# Reshaping a minibinder for a DNA-binding HTH domain-containing protein

Target, a DNA-binding helix-turn-helix (HTH) domain-containing protein: MTQEMHVRASQLLPDAPAVAPGQVVPLLIGATVQEIERELVLQTLARCEGNRTHAARVLGVSVRTLRNKIRQYSADGAEVPAHH

Starting minibinder, 81 residues: MSEELIERMKEKLRKYSLEELKELREFSRKMSKHFYAQVLEAVEENGWDPSFEGTLFYRLASWFEALYEASEQVIKEKENA

The target offers a hydrophobic stretch formed by Pro21, Val25, Leu28, Val33 and Ile36, a polar patch of Glu37, Thr65 and Lys69, and a turn running from Leu59 to Ser62. The binder meets these with three helices and their connecting loops. All structures and outcomes here come from predicting complexes and scoring their interfaces, not from measurement. Each design modifies the current lead, which is initially the starting sequence.

## Design 1: T55I

T55I is predicted to be damaging. Binder Thr55 sits in the loop before helix 3, against target Gly60, and with isoleucine there the complex cannot be modelled confidently. A larger, wholly nonpolar side chain may fit poorly beside this turn.

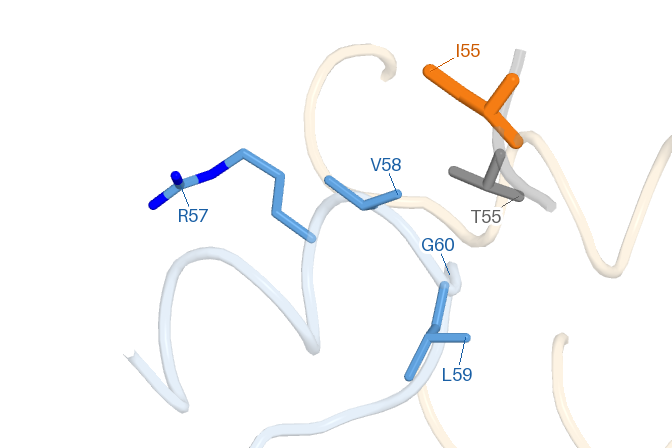
T55I overlaid on the lead's pose near target Arg57 to Gly60, with the old side chain gray, the new one orange and target residues blue. Dashes in these pictures mark polar contacts in a single prediction; the text counts only contacts that most of the models share.

## Design 2: F57L

With F57L, the modelled interface deteriorates. Phe57, in binder helix 3, rests on target Val41, Leu59 and Val61 and forms a backbone hydrogen bond with that leucine. The variant has no reliable placement, suggesting that this hydrophobic patch needs the broad aromatic ring.

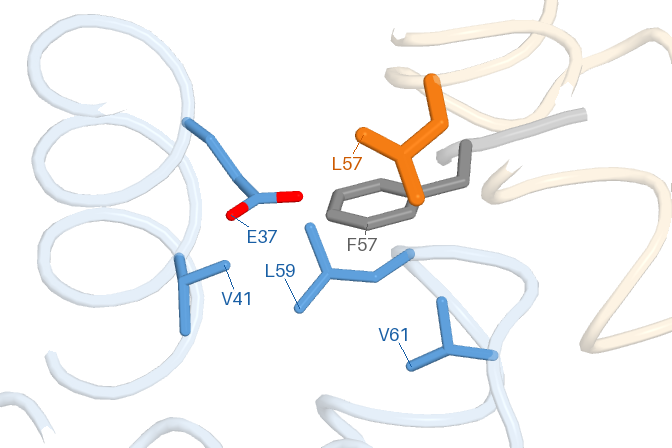
F57L with target Glu37, Val41, Leu59 and Val61.

## Design 3: Q38M/E45K/T55G

The calculation disfavors Q38M/E45K/T55G. In binder helix 2, Gln38 hydrogen-bonds to target Glu37 and Lys69, and Glu45 to target Ser62. Methionine cannot replace the amide's bonds, lysine reverses a charge, and glycine removes the side chain beside target Gly60. No dependable complex emerges, and any of the three could be responsible.

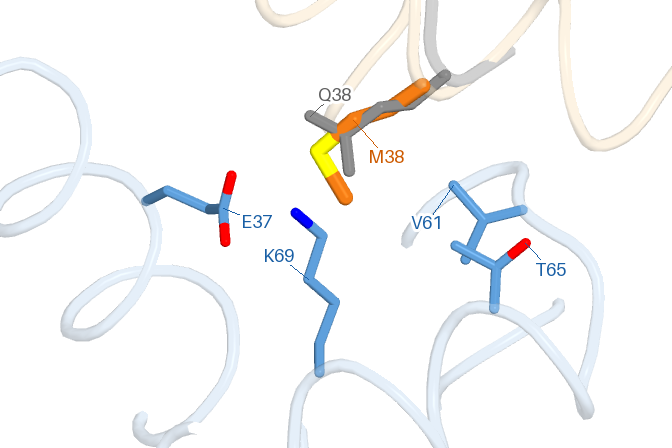
Q38M with target Glu37, Val61, Thr65 and Lys69.

## Design 4: F27L

F27L is predicted to be advantageous and becomes the current lead. Phe27, in binder helix 2, touches target Leu28 and Ile36; leucine keeps only the first contact. However, binder Met9, Lys12 and Leu13 gain contacts with target Pro21, Gly22 and Val25, respectively. The smaller side chain may let helix 1 settle closer.

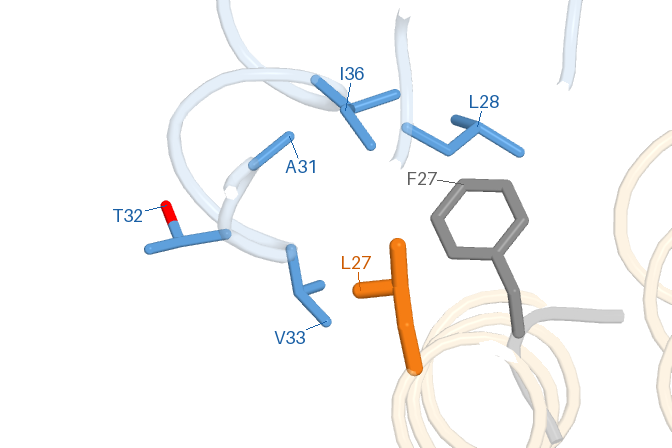
F27L with target Leu28, Val33 and Ile36.

## Design 5: Y16F

Y16F makes the design less likely to bind, by the model. In the current lead, the binder's loop residue Tyr16 lies against target Val25 and Ile29. Removing only its hydroxyl leaves the binding arrangement uncertain, which these nonpolar contacts do not explain.

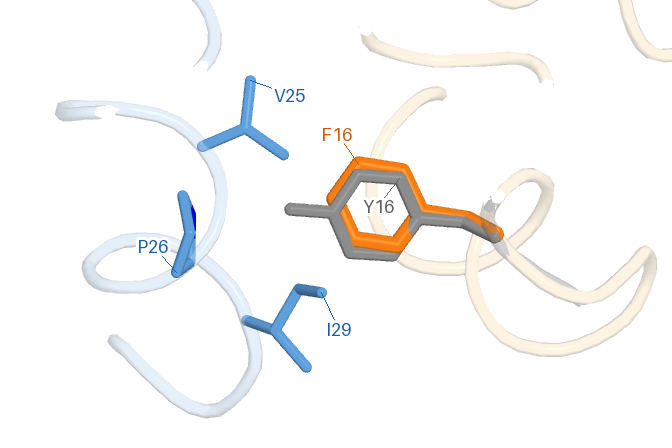
Y16F overlaid on the lead's pose, with target Val25, Pro26 and Ile29.

## Design 6: R8E/F52A

The modelled interface improves with R8E/F52A, and both substitutions are carried forward. In binder helix 1, Glu8 reaches target Pro21, where arginine had no lasting contact. The binder's loop gives up the contact between Phe52 and target Gly60, while binder Leu60 shifts from target Leu12 to Leu40. Either substitution could supply the gain.

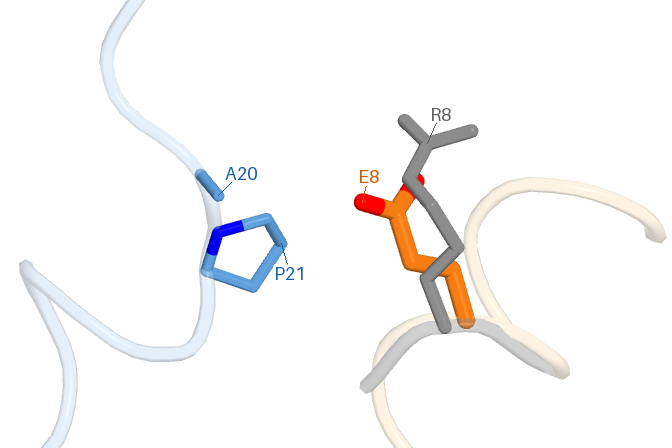
R8E with target Ala20 and Pro21.

## Design 7: L27F/K30R/F35G

L27F/K30R/F35G is predicted to be severely damaging. Along binder helix 2, Leu27 meets target Leu28, Lys30 meets target Val33, and Phe35 covers target Glu37 and Leu40. The variant cannot be placed with confidence. Glycine removes a ring and tends to loosen helices, though the other changes may contribute too.

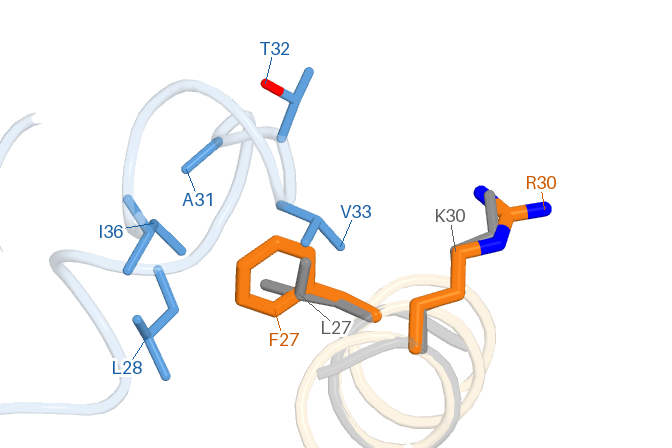
L27F/K30R overlaid on the lead's pose, with target Leu28, Val33 and Ile36.

## Design 8: E8K/E23D

The modelled interaction gets weaker with E8K/E23D. Binder Lys8 loses glutamate's contact with target Pro21. In binder helix 2, Asp23 loses the hydrogen bond that Glu23 makes to the backbone of target Gly30, plausibly because it is one carbon shorter.

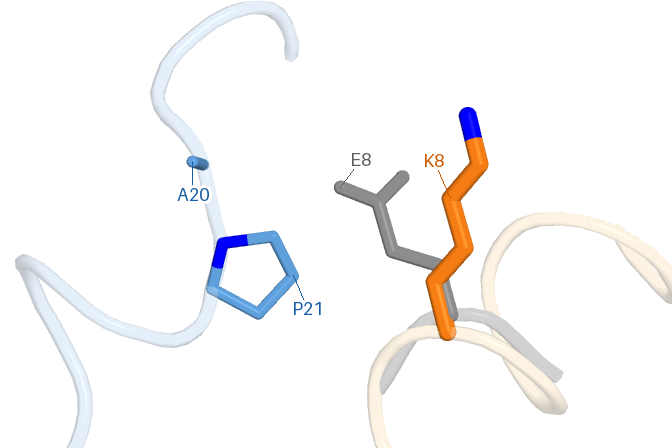
E8K with target Ala20 and Pro21.

## Design 9: E8R/L27T

E8R/L27T is disfavored by the calculation. Binder Arg8 does not hold target Pro21, and the small, polar Thr27 only grazes target Leu28 and Ala31. Binder Lys30 and Leu60 also lose their contacts with target Val33 and Leu40, so the loosening extends beyond the substituted positions.

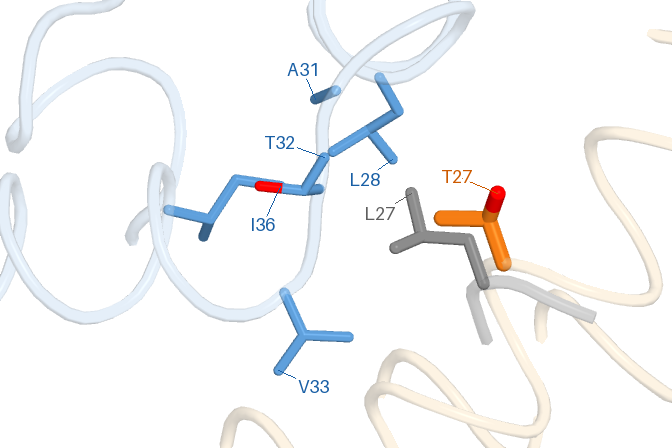
L27T with target Leu28, Ala31 and Val33.

## Design 10: A42Q/F57G

With A42Q/F57G, the modelled interface deteriorates sharply. Binder Gly57 keeps the backbone hydrogen bond to target Leu59 but loses the ring's packing against target Leu59 and Val61. Position 42, in binder helix 2, shifts from target Val61 to Gly60, and binder Phe35 leaves target Glu37. The backbone bond appears insufficient without the surrounding packing.

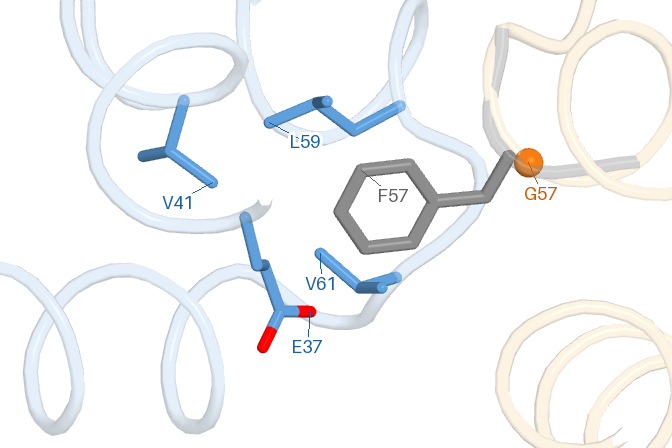
F57G with target Glu37, Val41, Leu59 and Val61.

## Design 11: E20Y/T55S/R59K

By the model, E20Y/T55S/R59K is far less likely to bind. Binder Tyr20 gains packing against target Ile29, and binder Asp49 forms a salt bridge with target Arg57. Yet binder Ser55 merely brushes the turn at target Gly60, binder Leu13 and Tyr16 leave target Val25, and binder Lys30 leaves target Val33. Binder position 59 has no stable contact either way. The lost packing seems to outweigh the gains.

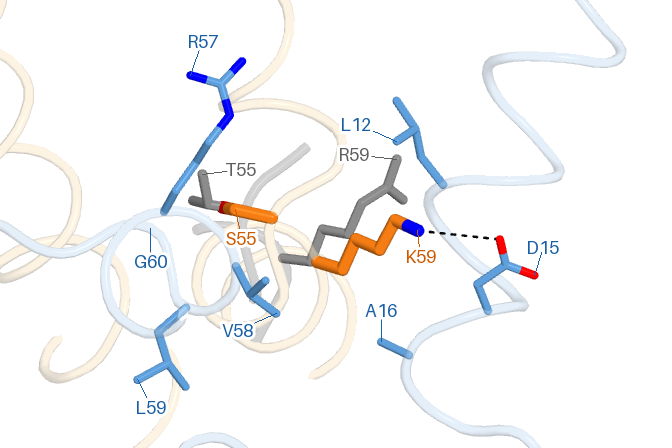
T55S/R59K with target Leu12, Asp15, Ala16 and Arg57 to Gly60.

## Design 12: L24G/A42V/E45A

The calculation strongly disfavors L24G/A42V/E45A. In binder helix 2, it removes the leucine lying on target Val25 and Leu28, adds bulk against target Val61, and deletes the carboxylate bonded to target Ser62. The predicted complex is too uncertain to show which matters most.

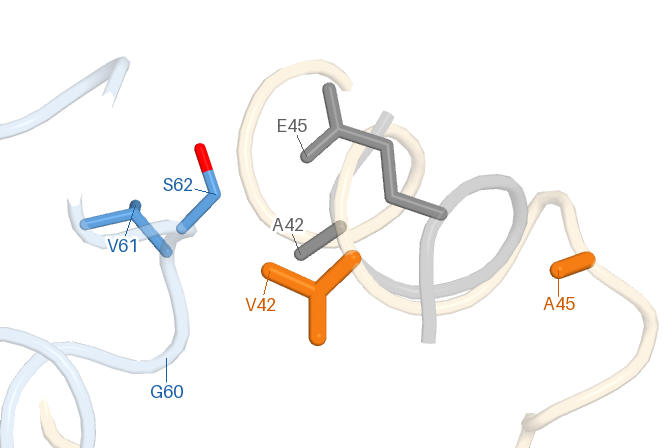
A42V/E45A with target Gly60, Val61 and Ser62.

## Design 13: E8R/L27F

E8R/L27F makes the modelled interaction much weaker. It restores the starting residues at the binder positions facing target Pro21 and Leu28, and no convincing complex results. This agrees with the earlier gains, although it does not separate the two reversions.

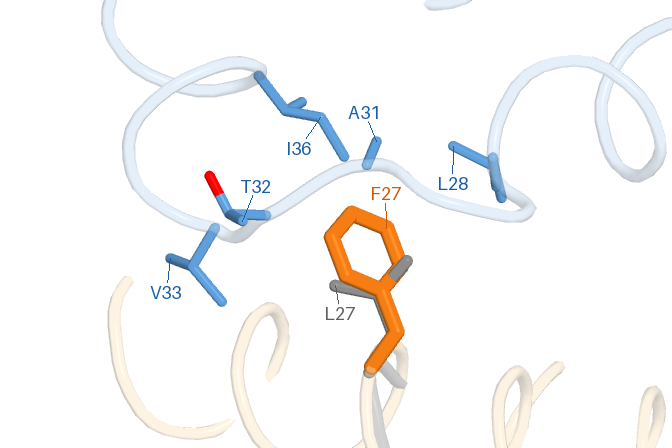
L27F overlaid on the lead's pose, with target Leu28, Val33 and Ile36.

## Design 14: K22Y

K22Y is predicted to be tolerated, with essentially no change, and is not carried forward. Neither side chain at this position in binder helix 2 steadily engages the target. A new contact between binder Leu60 and target Leu12 brings no evident benefit.

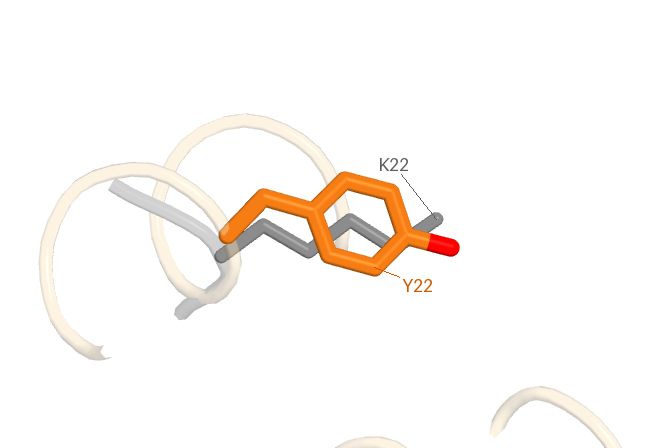
K22Y, with no target residue close enough to draw.

## Design 15: E23R/A42F

E23R/A42F is predicted to be damaging. Binder Phe42 spreads over target Gly60, Val61 and Ser62, and binder Phe57 gains target Val41. However, binder Arg23 loses the hydrogen bond to target Gly30, while binder Lys30 and Leu67 part from target Val33 and Val25. More local contact need not improve the whole interface.

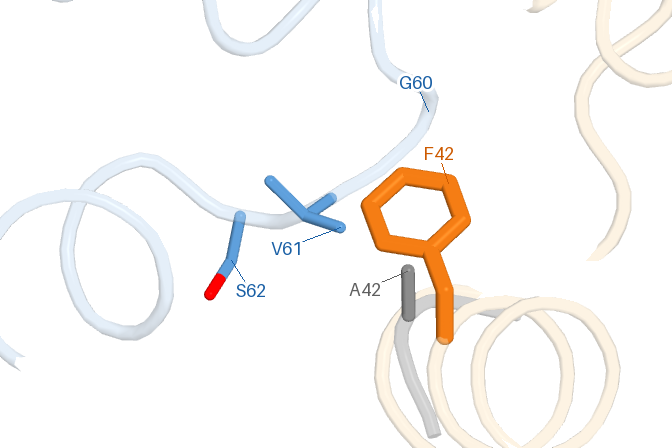
A42F with target Gly60, Val61 and Ser62.

## Design 16: K12E/S62F

The modelled interaction gets stronger with K12E/S62F, which becomes the current lead. Binder Lys12 only skims target Gly22, whereas Glu12 lies against target Pro21, Gly22 and Val25. Binder Leu27 gains target Thr32, although binder Leu13 and Leu67 lose target Val25. Position 62, in binder helix 3, has no steady contact before or after, but could contribute indirectly.

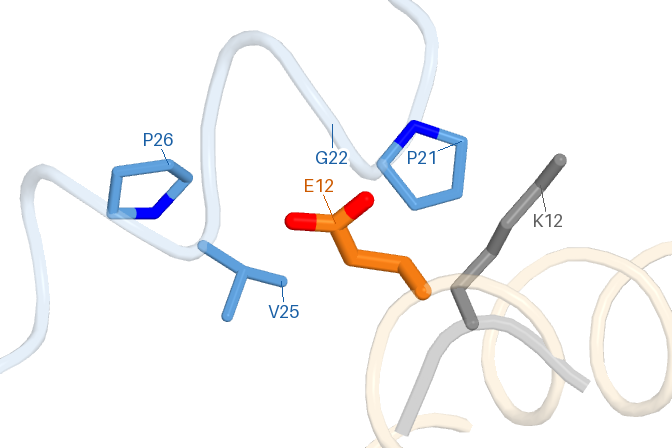
K12E with target Pro21, Gly22, Val25 and Pro26.

## Design 17: Y16F/V39D

With Y16F/V39D, the modelled interface deteriorates. Binder Phe16 keeps target Val25 and Ile29 and adds Pro26, while binder Asp39 loses valine's faint contact with target Gly60. Binder Leu24, Phe35 and Ala42 lose target Ile29, Glu37 and Val61, respectively. Aspartate, a poor helix former, may disturb helix 2, but Y16F is also disfavored alone.

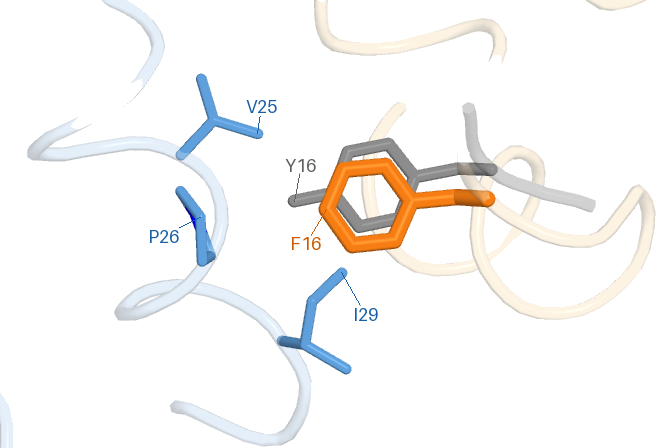
Y16F with target Val25, Pro26 and Ile29.

## Design 18: E12K/L27M

E12K/L27M is far less likely to bind, by the model. Binder Lys12 retains only a glancing contact with target Gly22. Binder Leu27 spans target Leu28, Thr32, Val33 and Ile36 in the current lead, but unbranched methionine keeps just the threonine. Binder Leu24 and Lys30 also lose contacts, and the return of binder Leu67 to target Val25 does not compensate.

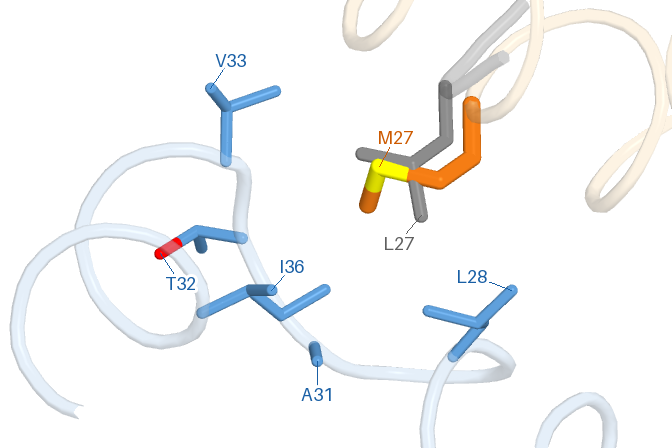
L27M with target Leu28, Thr32, Val33 and Ile36.

## Design 19: M9Q/D49P/Y58G

The calculation favors M9Q/D49P/Y58G, and all three are kept. Binder Gln9 preserves methionine's contact with target Pro21. Binder positions 49 and 58 previously had no steady contacts; Pro49 still has none, and Gly58 just brushes target Leu59. Binder Gln38 and Trp48 gain packing against target Val61 and Arg57, perhaps because proline and glycine reshape the loop and the start of helix 3.

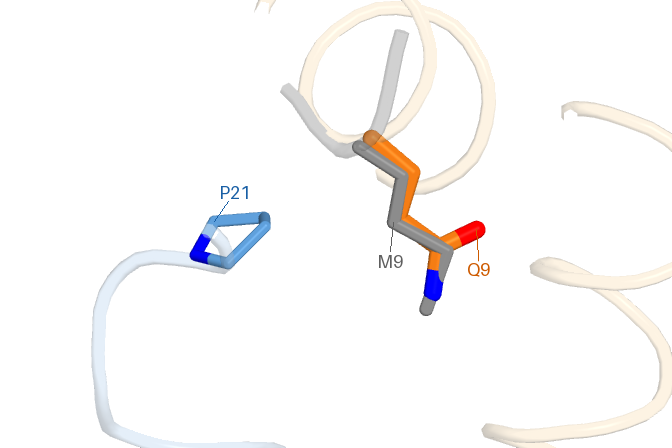
M9Q with target Pro21.

## The resulting binder

Design 19 is the best overall, with a confidently predicted interface that the calculation favors far above the start. It carries R8E/M9Q/K12E/F27L/D49P/F52A/Y58G/S62F.

Final sequence: MSEELIEEQKEELRKYSLEELKELRELSRKMSKHFYAQVLEAVEENGWPPSAEGTLFGRLAFWFEALYEASEQVIKEKENA

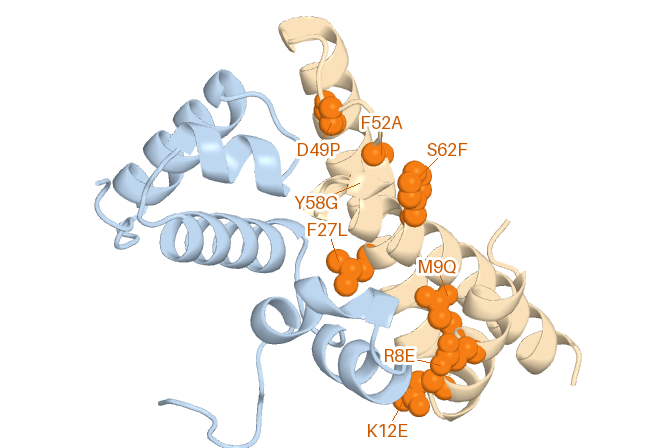
The final complex, with the target pale blue, the binder pale orange and side chains that differ from the start as orange spheres.

## What this target wants from a binder

Along the target's hydrophobic stretch, the predictions favor a medium-sized, branched leucine at binder position 27 and tyrosine at 16, supported by binder Leu24, Met31 and Phe64. At the target's turn, they favor aromatic Phe57 and small, polar Thr55 on the binder. Positions 16, 27, 55 and 57 have the clearest evidence, since each is tested alone.

Combined substitutions suggest glutamates at binder positions 8 and 12 near target Pro21, another at 23 to reach the backbone of target Gly30, a ring at 35 and a small side chain at 42. The target's polar residues are met by hydrogen-bonding His34 and Gln38 on the binder, and by binder Glu41 and Glu45, which form salt bridges with target Arg64.

The predictions argue against replacing interface rings or leucines with glycine, putting positive charges in place of the contacting glutamates, and adding bulk at the cost of packing elsewhere.